Interviewer: The target is the ribosomal subunit interface protein from Candidatus Woesearchaeota archaeon: MSKVNYIGLKSLDATEGEILKTLVLKYLVKLDRSLPNGNVKFHVKLHEIGGKVKYSFHARVKAEKEILGSAADDWDLRRTVHKVMKKLLSSVEHKLKLDGQKQEKFHPKRAKRGFGKSIKMKLKGLVKFR

The starting antibody Fv, numbered sequentially along each chain, is: VH: QVQLQQSRAELARPGASVKMSCKASGYTFTRYTMQWVKQRPGQALEWIGYIFQNDPITKNNQKFKDKATLTADKSSSTAYMQLSSLTSDDSAVYYCARGTSSDYYWGQGTTLTVSS VL: DIVLTQSPAILSVTPGDSVSLSCRASQSEEVPYHWYQQRSHESPRLLITYTTPSQSGIPSRFSGNGSGTDFTLNINSVETEDFGMYFCQQSYDLPLTFGGGTKLEIK

Folding the sequences together gives this model.
Amino acid sequence: MSKVNYIGLKSLDATEGEILKTLVLKYLVKLDRSLPNGNVKFHVKLHEIGGKVKYSFHARVKAEKEILGSAADDWDLRRTVHKVMKKLLSSVEHKLKLDGQKQEKFHPKRAKRGFGKSIKMKLKGLVKFR
Amino acid sequence: QVQLQQSRAELARPGASVKMSCKASGYTFTRYTMQWVKQRPGQALEWIGYIFQNDPITKNNQKFKDKATLTADKSSSTAYMQLSSLTSDDSAVYYCARGTSSDYYWGQGTTLTVSS
Amino acid sequence: DIVLTQSPAILSVTPGDSVSLSCRASQSEEVPYHWYQQRSHESPRLLITYTTPSQSGIPSRFSGNGSGTDFTLNINSVETEDFGMYFCQQSYDLPLTFGGGTKLEIK
Repeated sequence: MSKVNYIGLKSLDATEGEILKTLVLKYLVKLDRSLPNGNVKFHVKLHEIGGKVKYSFHARVKAEKEILGSAADDWDLRRTVHKVMKKLLSSVEHKLKLDGQKQEKFHPKRAKRGFGKSIKMKLKGLVKFR
Repeated sequence: QVQLQQSRAELARPGASVKMSCKASGYTFTRYTMQWVKQRPGQALEWIGYIFQNDPITKNNQKFKDKATLTADKSSSTAYMQLSSLTSDDSAVYYCARGTSSDYYWGQGTTLTVSS
Repeated sequence: DIVLTQSPAILSVTPGDSVSLSCRASQSEEVPYHWYQQRSHESPRLLITYTTPSQSGIPSRFSGNGSGTDFTLNINSVETEDFGMYFCQQSYDLPLTFGGGTKLEIK
């Protein structure tokens, strides 16, 4: 089950912080379908620009061997969460498709290995472990 | 310009329910929370909860969990608060407020009087 | 719940005096506070927020400072329109909480 660790959450007021967590959790449900053991780090920053406050969010997910990340800046809290989490989901889904394609290319010899003699690679490692 | 127009004063009997409204104008209703606050005469402000109208997302102060129900109608840009099982302790002015980390705009308040 | 303790409860002053209102939080975290003014029979008016310490349209005689759990609202040279109630509010944690208030009244 994927989890989220927030860094800088207290830069937001408590109401905004609660809304952020609630919105991120809705996206985490989608992430779980692709990456159930994900550990998301979610960084919160606010920037004052011209007397206004701009949200700056970064999300990274660490799954086994890979770190995938996304970032978004916007003036609207909900829109910033939407942007950063959609980018993260897209990155995860894209990575999983590439890994699936690599695995498919590495399995073509199952169809050909049903042959009686193919089975035995005379590699040093295989012979040694006898 | 931002305006929050609250419904008229209410008079209710103990045990009844009331539903008061807060009509927003001058901004995109769904971009901001609507907060609700109670103030008894001569007493401090007490946070009841908020609604973020999009989903919606609501959160109540635990003290008001079984007392106040927060809803909204996006098509009319109106937030609602229903108070149930009224007692004399519910007699107060109730405010709606639109809040962010940088801005708060308040309605004029709705006075509720609960008497037998 | 974070408890905000305001002091004094009542502050009697003459116009022209400078005063400081205190708000103390029950938890030890650096948290910006909001300060509100509430005149008789009116809704609260935001004076100070943690993200914009100088609010547009708020007279310069109002200022806020503080660190950790202690926060102060300063009013330099009180004017007659300043009499009323003042509340601090924390937005660090839910539930949002307000101080008990300080009544600023004419001596």

Designer: Nothing here is measured; every structure and binding effect is a model's prediction.

Interviewer: Would you expect VL P32K + VL L94F to loosen the binder's hold?

Designer: No, the predicted hold tightens, making this the parent. VL K32 reaches target S11 and the K10 backbone, where proline had no steady contact. VL F94 keeps leucine's packing against target A14 and E18 and adds T15. Either gain may outweigh the lost bonds from VL Y92 and VL D93 to target K10.

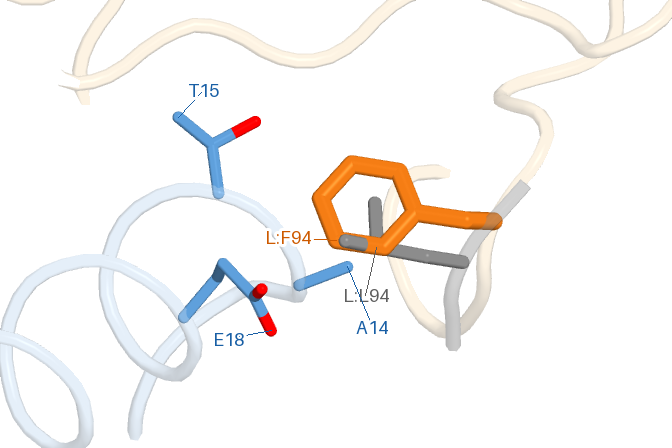
VL L94F beside target A14, T15 and E18, with the old side chain gray, the new orange and the target blue. These views use one predicted model apiece and draw its polar contacts as dashes; only those that persist from model to model count as bonds in the text.

Interviewer: Assume VH F52Y + VH N54A. Is binding predicted to drop?

Designer: No, it's predicted to stay level, so the parent stays. Either ring at VH 52 rests against target I19 and R78, and alanine's reduced contact with R78 seems tolerable.

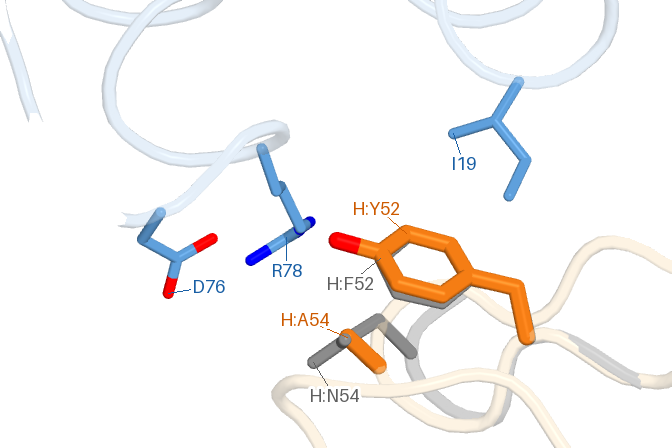
VH F52Y + VH N54A near target I19, D76 and R78.

Interviewer: VH D55N + VH I57L + VL S91N: good idea or bad?

Designer: Bad; predicted binding drops sharply. VH N55 trades salt bridges to target K26 and R78 for a hydrogen bond to K26. VH L57 loses isoleucine's fit against target I19, T22 and L23, while VL N91 adds packing against target D13.

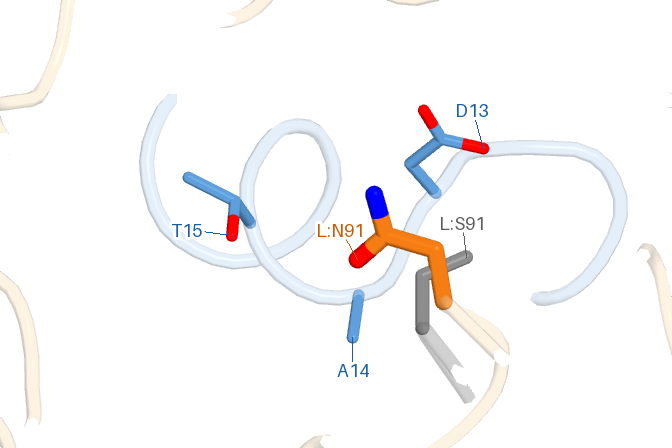
VL S91N beside target D13, A14 and T15.

Interviewer: Quick question: does VH R31L + VH D55A + VH S101R bind better?

Designer: No, it's predicted to bind far worse. VH R101 turns serine's hydrogen bond with target E16 into a salt bridge, but the other swaps remove bridges to target D76, K26 and R78, probably the greater cost.

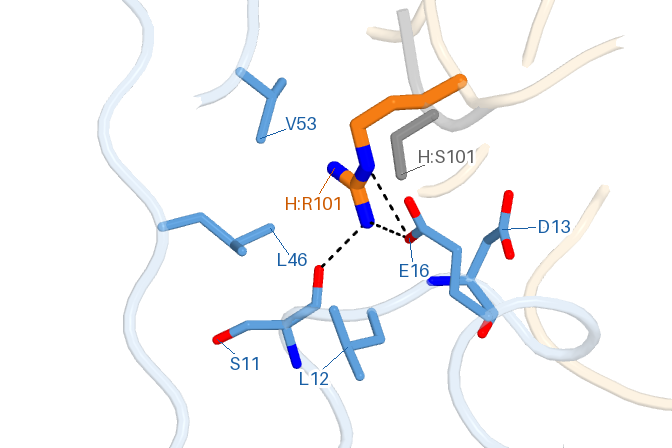
VH S101R near target S11, E16 and V53.

Interviewer: Does VH R31N + VH N54G improve binding?

Designer: No, it's predicted to be roughly neutral and isn't kept. VH N31 hydrogen-bonds to target D76, perhaps standing in for arginine's salt bridge. VH G54 gives up most contact with target R78.

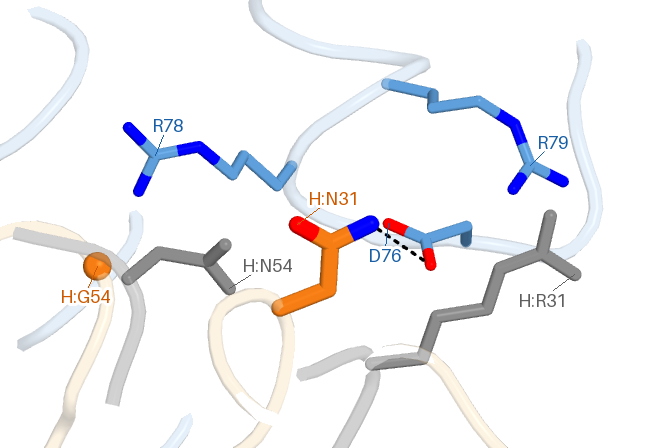
VH R31N + VH N54G beside target D76, R78 and R79.

Interviewer: Would you expect VH D55A + VL Y92N to loosen the hold?

Designer: Yes, the modelled hold loosens greatly. Alanine cannot pair with target K26 and R78, and the binder shifts. VL 92 only grazes the target before and after, so I suspect the missing charge.

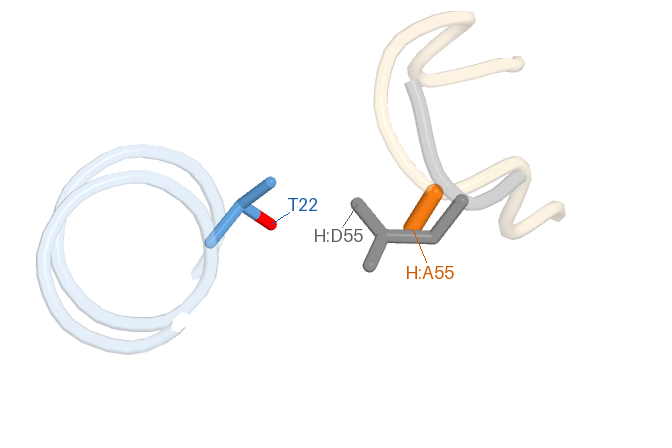
VH D55A near target T22, with the parent overlaid on the new pose.

Interviewer: Assume VH R31E + VL T52S. Is binding predicted to drop?

Designer: Yes, it's predicted to drop steeply. VH E31 loses the bridge to target D76, possibly because the two acids repel, and the pose moves. VL S52 also loses threonine's contact with target G51.

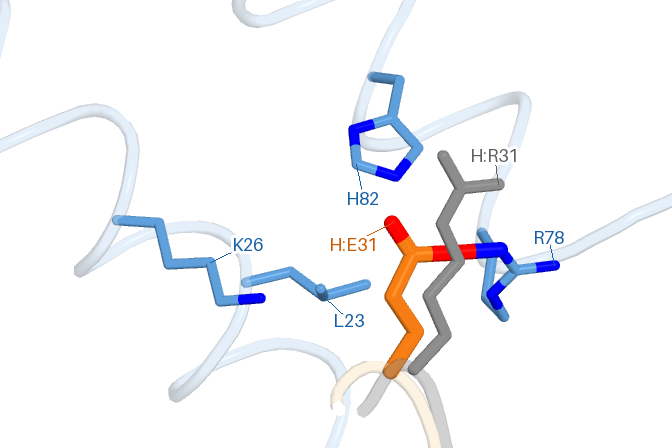
VH R31E near target L23, K26, R78 and H82, with the parent overlaid on the new pose.

Interviewer: VH S101R + VL P53K: good idea or bad?

Designer: Good; predicted affinity rises, and this becomes the parent. Where serine hydrogen-bonded to target E16, VH R101 forms a salt bridge, also reaching target V53 and the S11 backbone. VL K53 pairs with target E48, which proline left free. Both swaps bring positive charge to acidic spots, so neither gets sole credit.

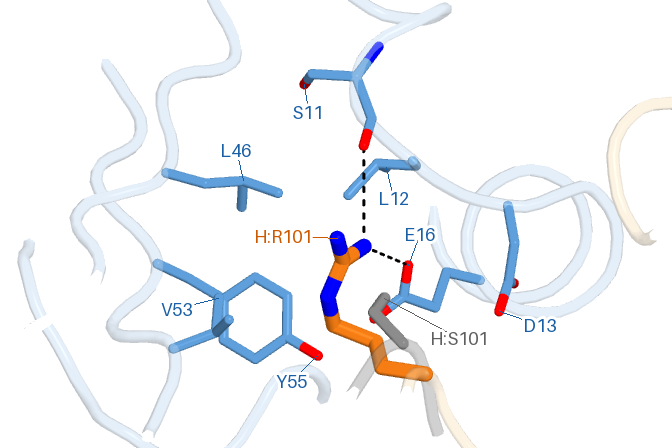
VH S101R among target S11, D13, E16 and V53.

Interviewer: Does VH R101N + VL Y50W bind better?

Designer: No, computed binding stays about the same, and the parent stands. VH N101 hydrogen-bonds to target E16 and the D13 backbone, suggesting arginine's salt bridge is replaceable. Either ring at VL 50 only brushes the target.

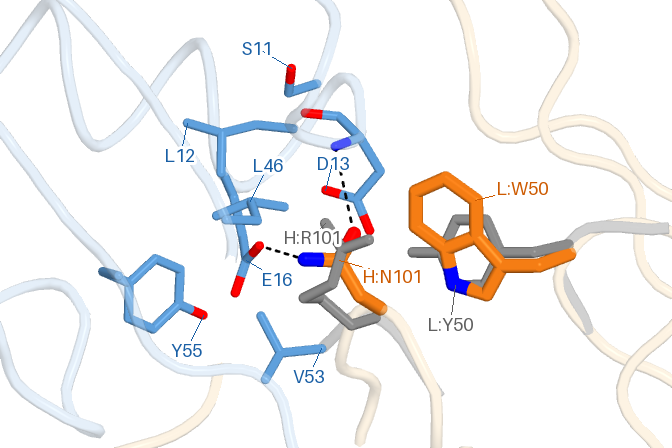
VH R101N + VL Y50W near target S11, D13 and E16.

Interviewer: Does VH R31G + VH K59T improve binding?

Designer: No, predicted binding gets much worse. VH G31 loses arginine's bonds to target D76 and the W75 backbone, while the shorter VH T59 no longer reaches target E18. Either loss could matter.

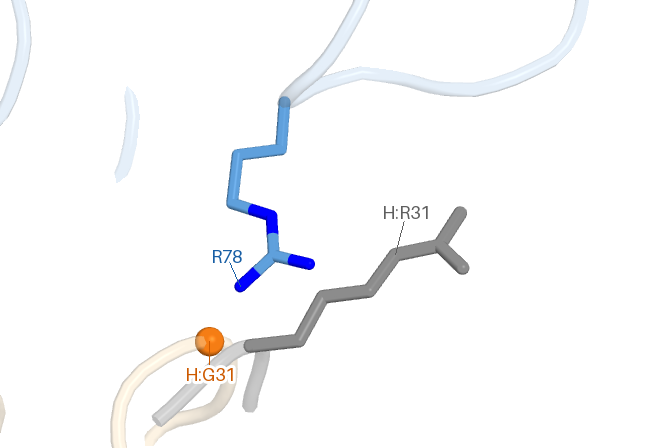
VH R31G near target R78, with the parent overlaid on the new pose.

Interviewer: Would you expect VH Y50F + VL E30D + VL Y92R to loosen the hold?

Designer: No, it's predicted to tighten, and all three carry forward. VL D30 forms a salt bridge with target K10, which glutamate only grazed. VH F50 keeps tyrosine's packing against target T15, E18 and I19, and VL 92 stays peripheral. VH S102 also gains hydrogen bonds to target D13. The new polar contacts plausibly help.

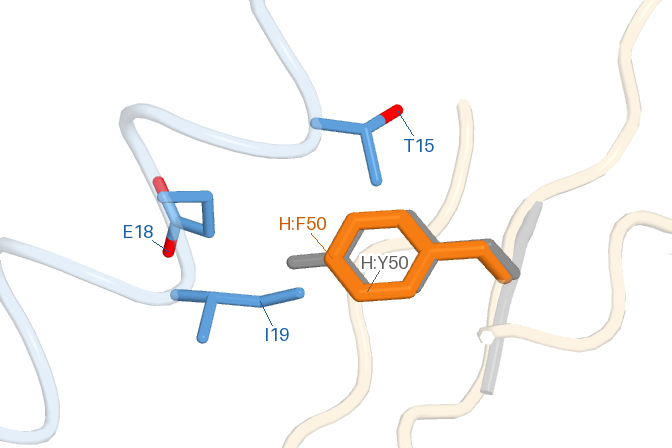
VH Y50F beside target T15, E18 and I19.

Interviewer: Assume VH T33S + VL R92Y. Is binding predicted to drop?

Designer: No, it's predicted to hold level, leaving the parent unchanged. Without threonine's methyl, VH S33 only skims target T15, and VL 92 makes little contact either way.

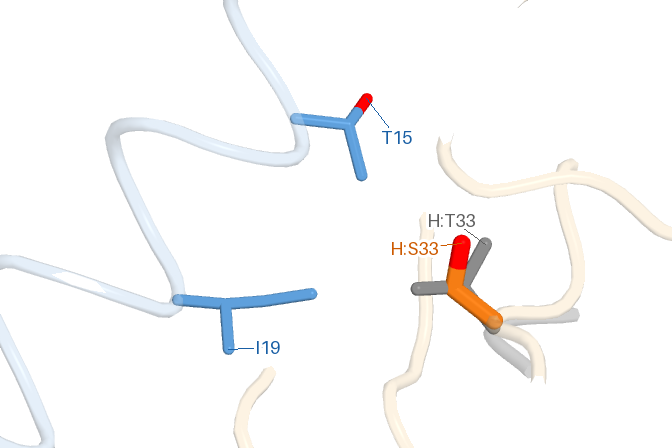
VH T33S near target T15 and I19.

Interviewer: VH F50Y + VH R101S + VL D30S: good idea or bad?

Designer: Bad; modelled binding falls a long way. The serines lose salt bridges to target E16 and K10, plus packing against V53. A hydrogen bond from VH Y50 to target E18 apparently cannot compensate.

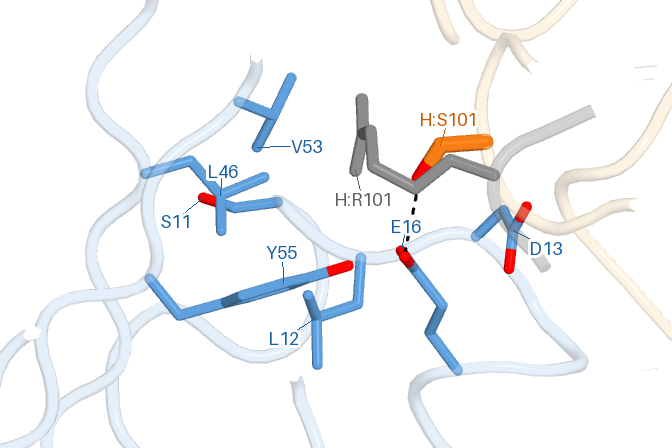
VH R101S near target D13, E16 and V53.

Interviewer: Quick question: does VH D55T + VL F94W bind better?

Designer: No, it's predicted to bind worse. VL W94 keeps phenylalanine's packing and adds a hydrogen bond to target E18. VH T55 still touches target K26 but loses the bridges to K26 and R78, the likelier cause.

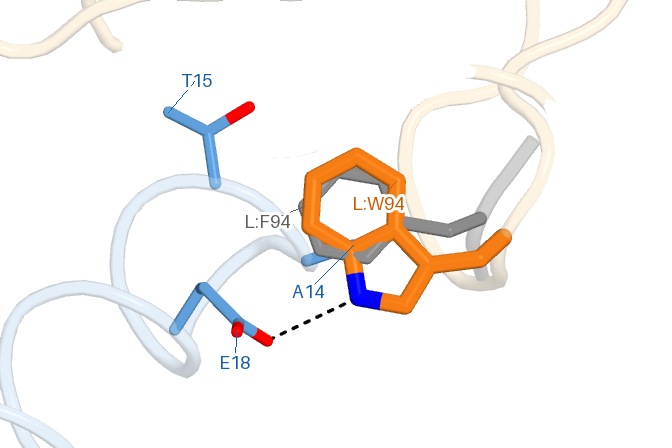
VL F94W beside target A14, T15 and E18.

Interviewer: Does VH R31T + VH F50L + VL K32W improve binding?

Designer: No, the prediction is far worse. VH L50 keeps target T15 but loses E18 and I19, VL W32 drops lysine's hydrogen bond to the target K10 backbone, and VH T31 has no stable contact. Their effects can't be separated.

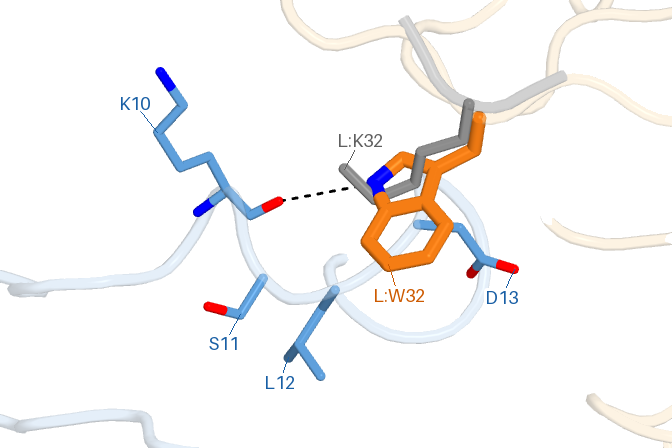
VL K32W near target K10, S11 and D13.

Interviewer: Would you expect VH F50L + VH Y104I + VL F94Y to loosen the hold?

Designer: Yes, the predicted hold loosens greatly. The binder shifts, VH L50 merely brushes target T15, VL Y94 loses target E18, and VH I104 loses an already faint contact. Leucine may be too small to replace the VH 50 ring.

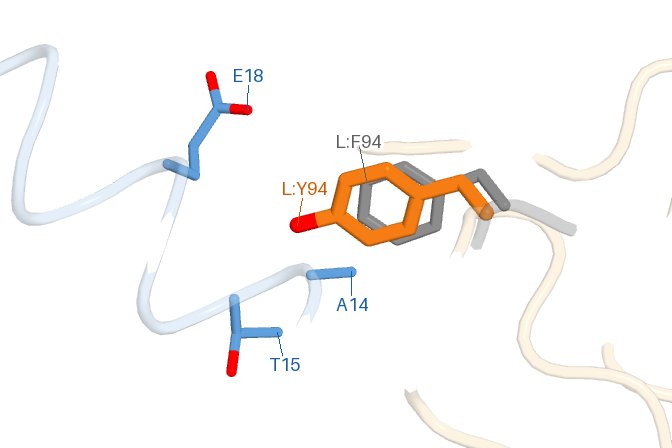
VL F94Y near target A14, T15 and E18, with the parent overlaid on the new pose.

Interviewer: Assume VH D55Y + VL S91R. Is binding predicted to drop?

Designer: Yes, it's predicted to drop. VL R91 replaces serine's hydrogen bond to target D13 with a salt bridge. VH Y55 lies against target L23, K26 and R78, but packing seems a poor substitute for aspartate's charge pairing.

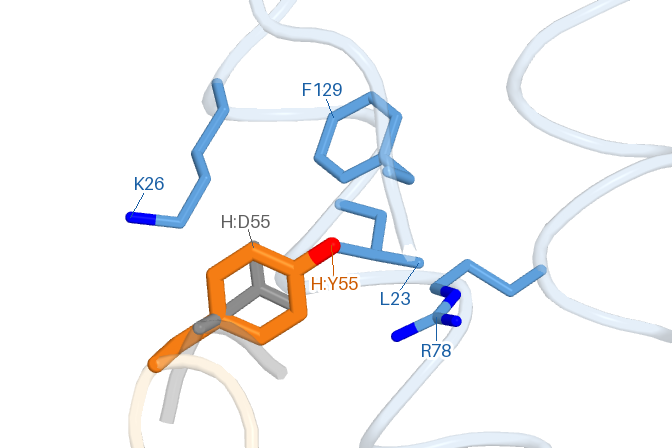
VH D55Y beside target L23, K26, R78 and F129.

Interviewer: Which design comes out best?

Designer: The parent carrying VH Y50F + VH S101R + VL E30D + VL P32K + VL P53K + VL Y92R + VL L94F. It has a confidently modelled interface and is predicted to bind far better than the start: VH: QVQLQQSRAELARPGASVKMSCKASGYTFTRYTMQWVKQRPGQALEWIGFIFQNDPITKNNQKFKDKATLTADKSSSTAYMQLSSLTSDDSAVYYCARGTRSDYYWGQGTTLTVSS VL: DIVLTQSPAILSVTPGDSVSLSCRASQSEDVKYHWYQQRSHESPRLLITYTTKSQSGIPSRFSGNGSGTDFTLNINSVETEDFGMYFCQQSRDFPLTFGGGTKLEIK

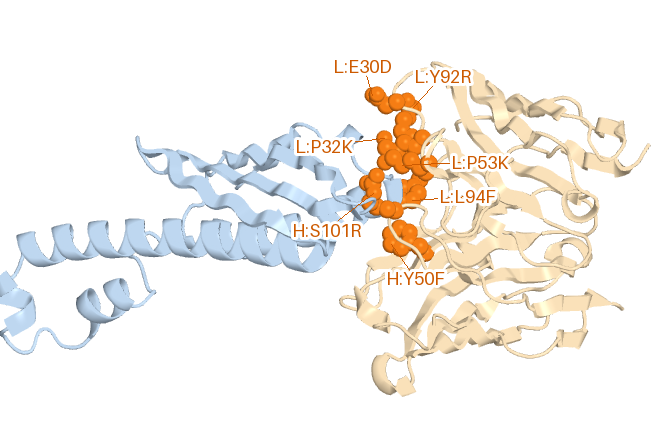
The final complex, with the target pale blue, the binder pale orange and side chains changed from the start as orange spheres.

Interviewer: What does this target want from a binder?

Designer: The predictions favor a hydrophobic center edged with complementary charges. VH F50, VH F52, VH I57 and VL F94 cover the target helix from A14 to L23, while VH Q35, VH S102 and VL S91 hydrogen-bond around its start. Acidic VH D55 meets target K26 and R78, and VL D30 meets target K10. Basic VH R101 and VL K53 meet target E16 and E48, and VL K32 holds the target K10 backbone.

Since swaps come in groups, individual roles are inferred. VH 33, VH 54 and VL 92 look tolerant, and asparagine seems acceptable at VH 31 and VH 101. The predictions argue against leucine at VH 50, against leucine, glutamate, glycine or threonine at VH 31, and most consistently against removing the negative charge at VH 55.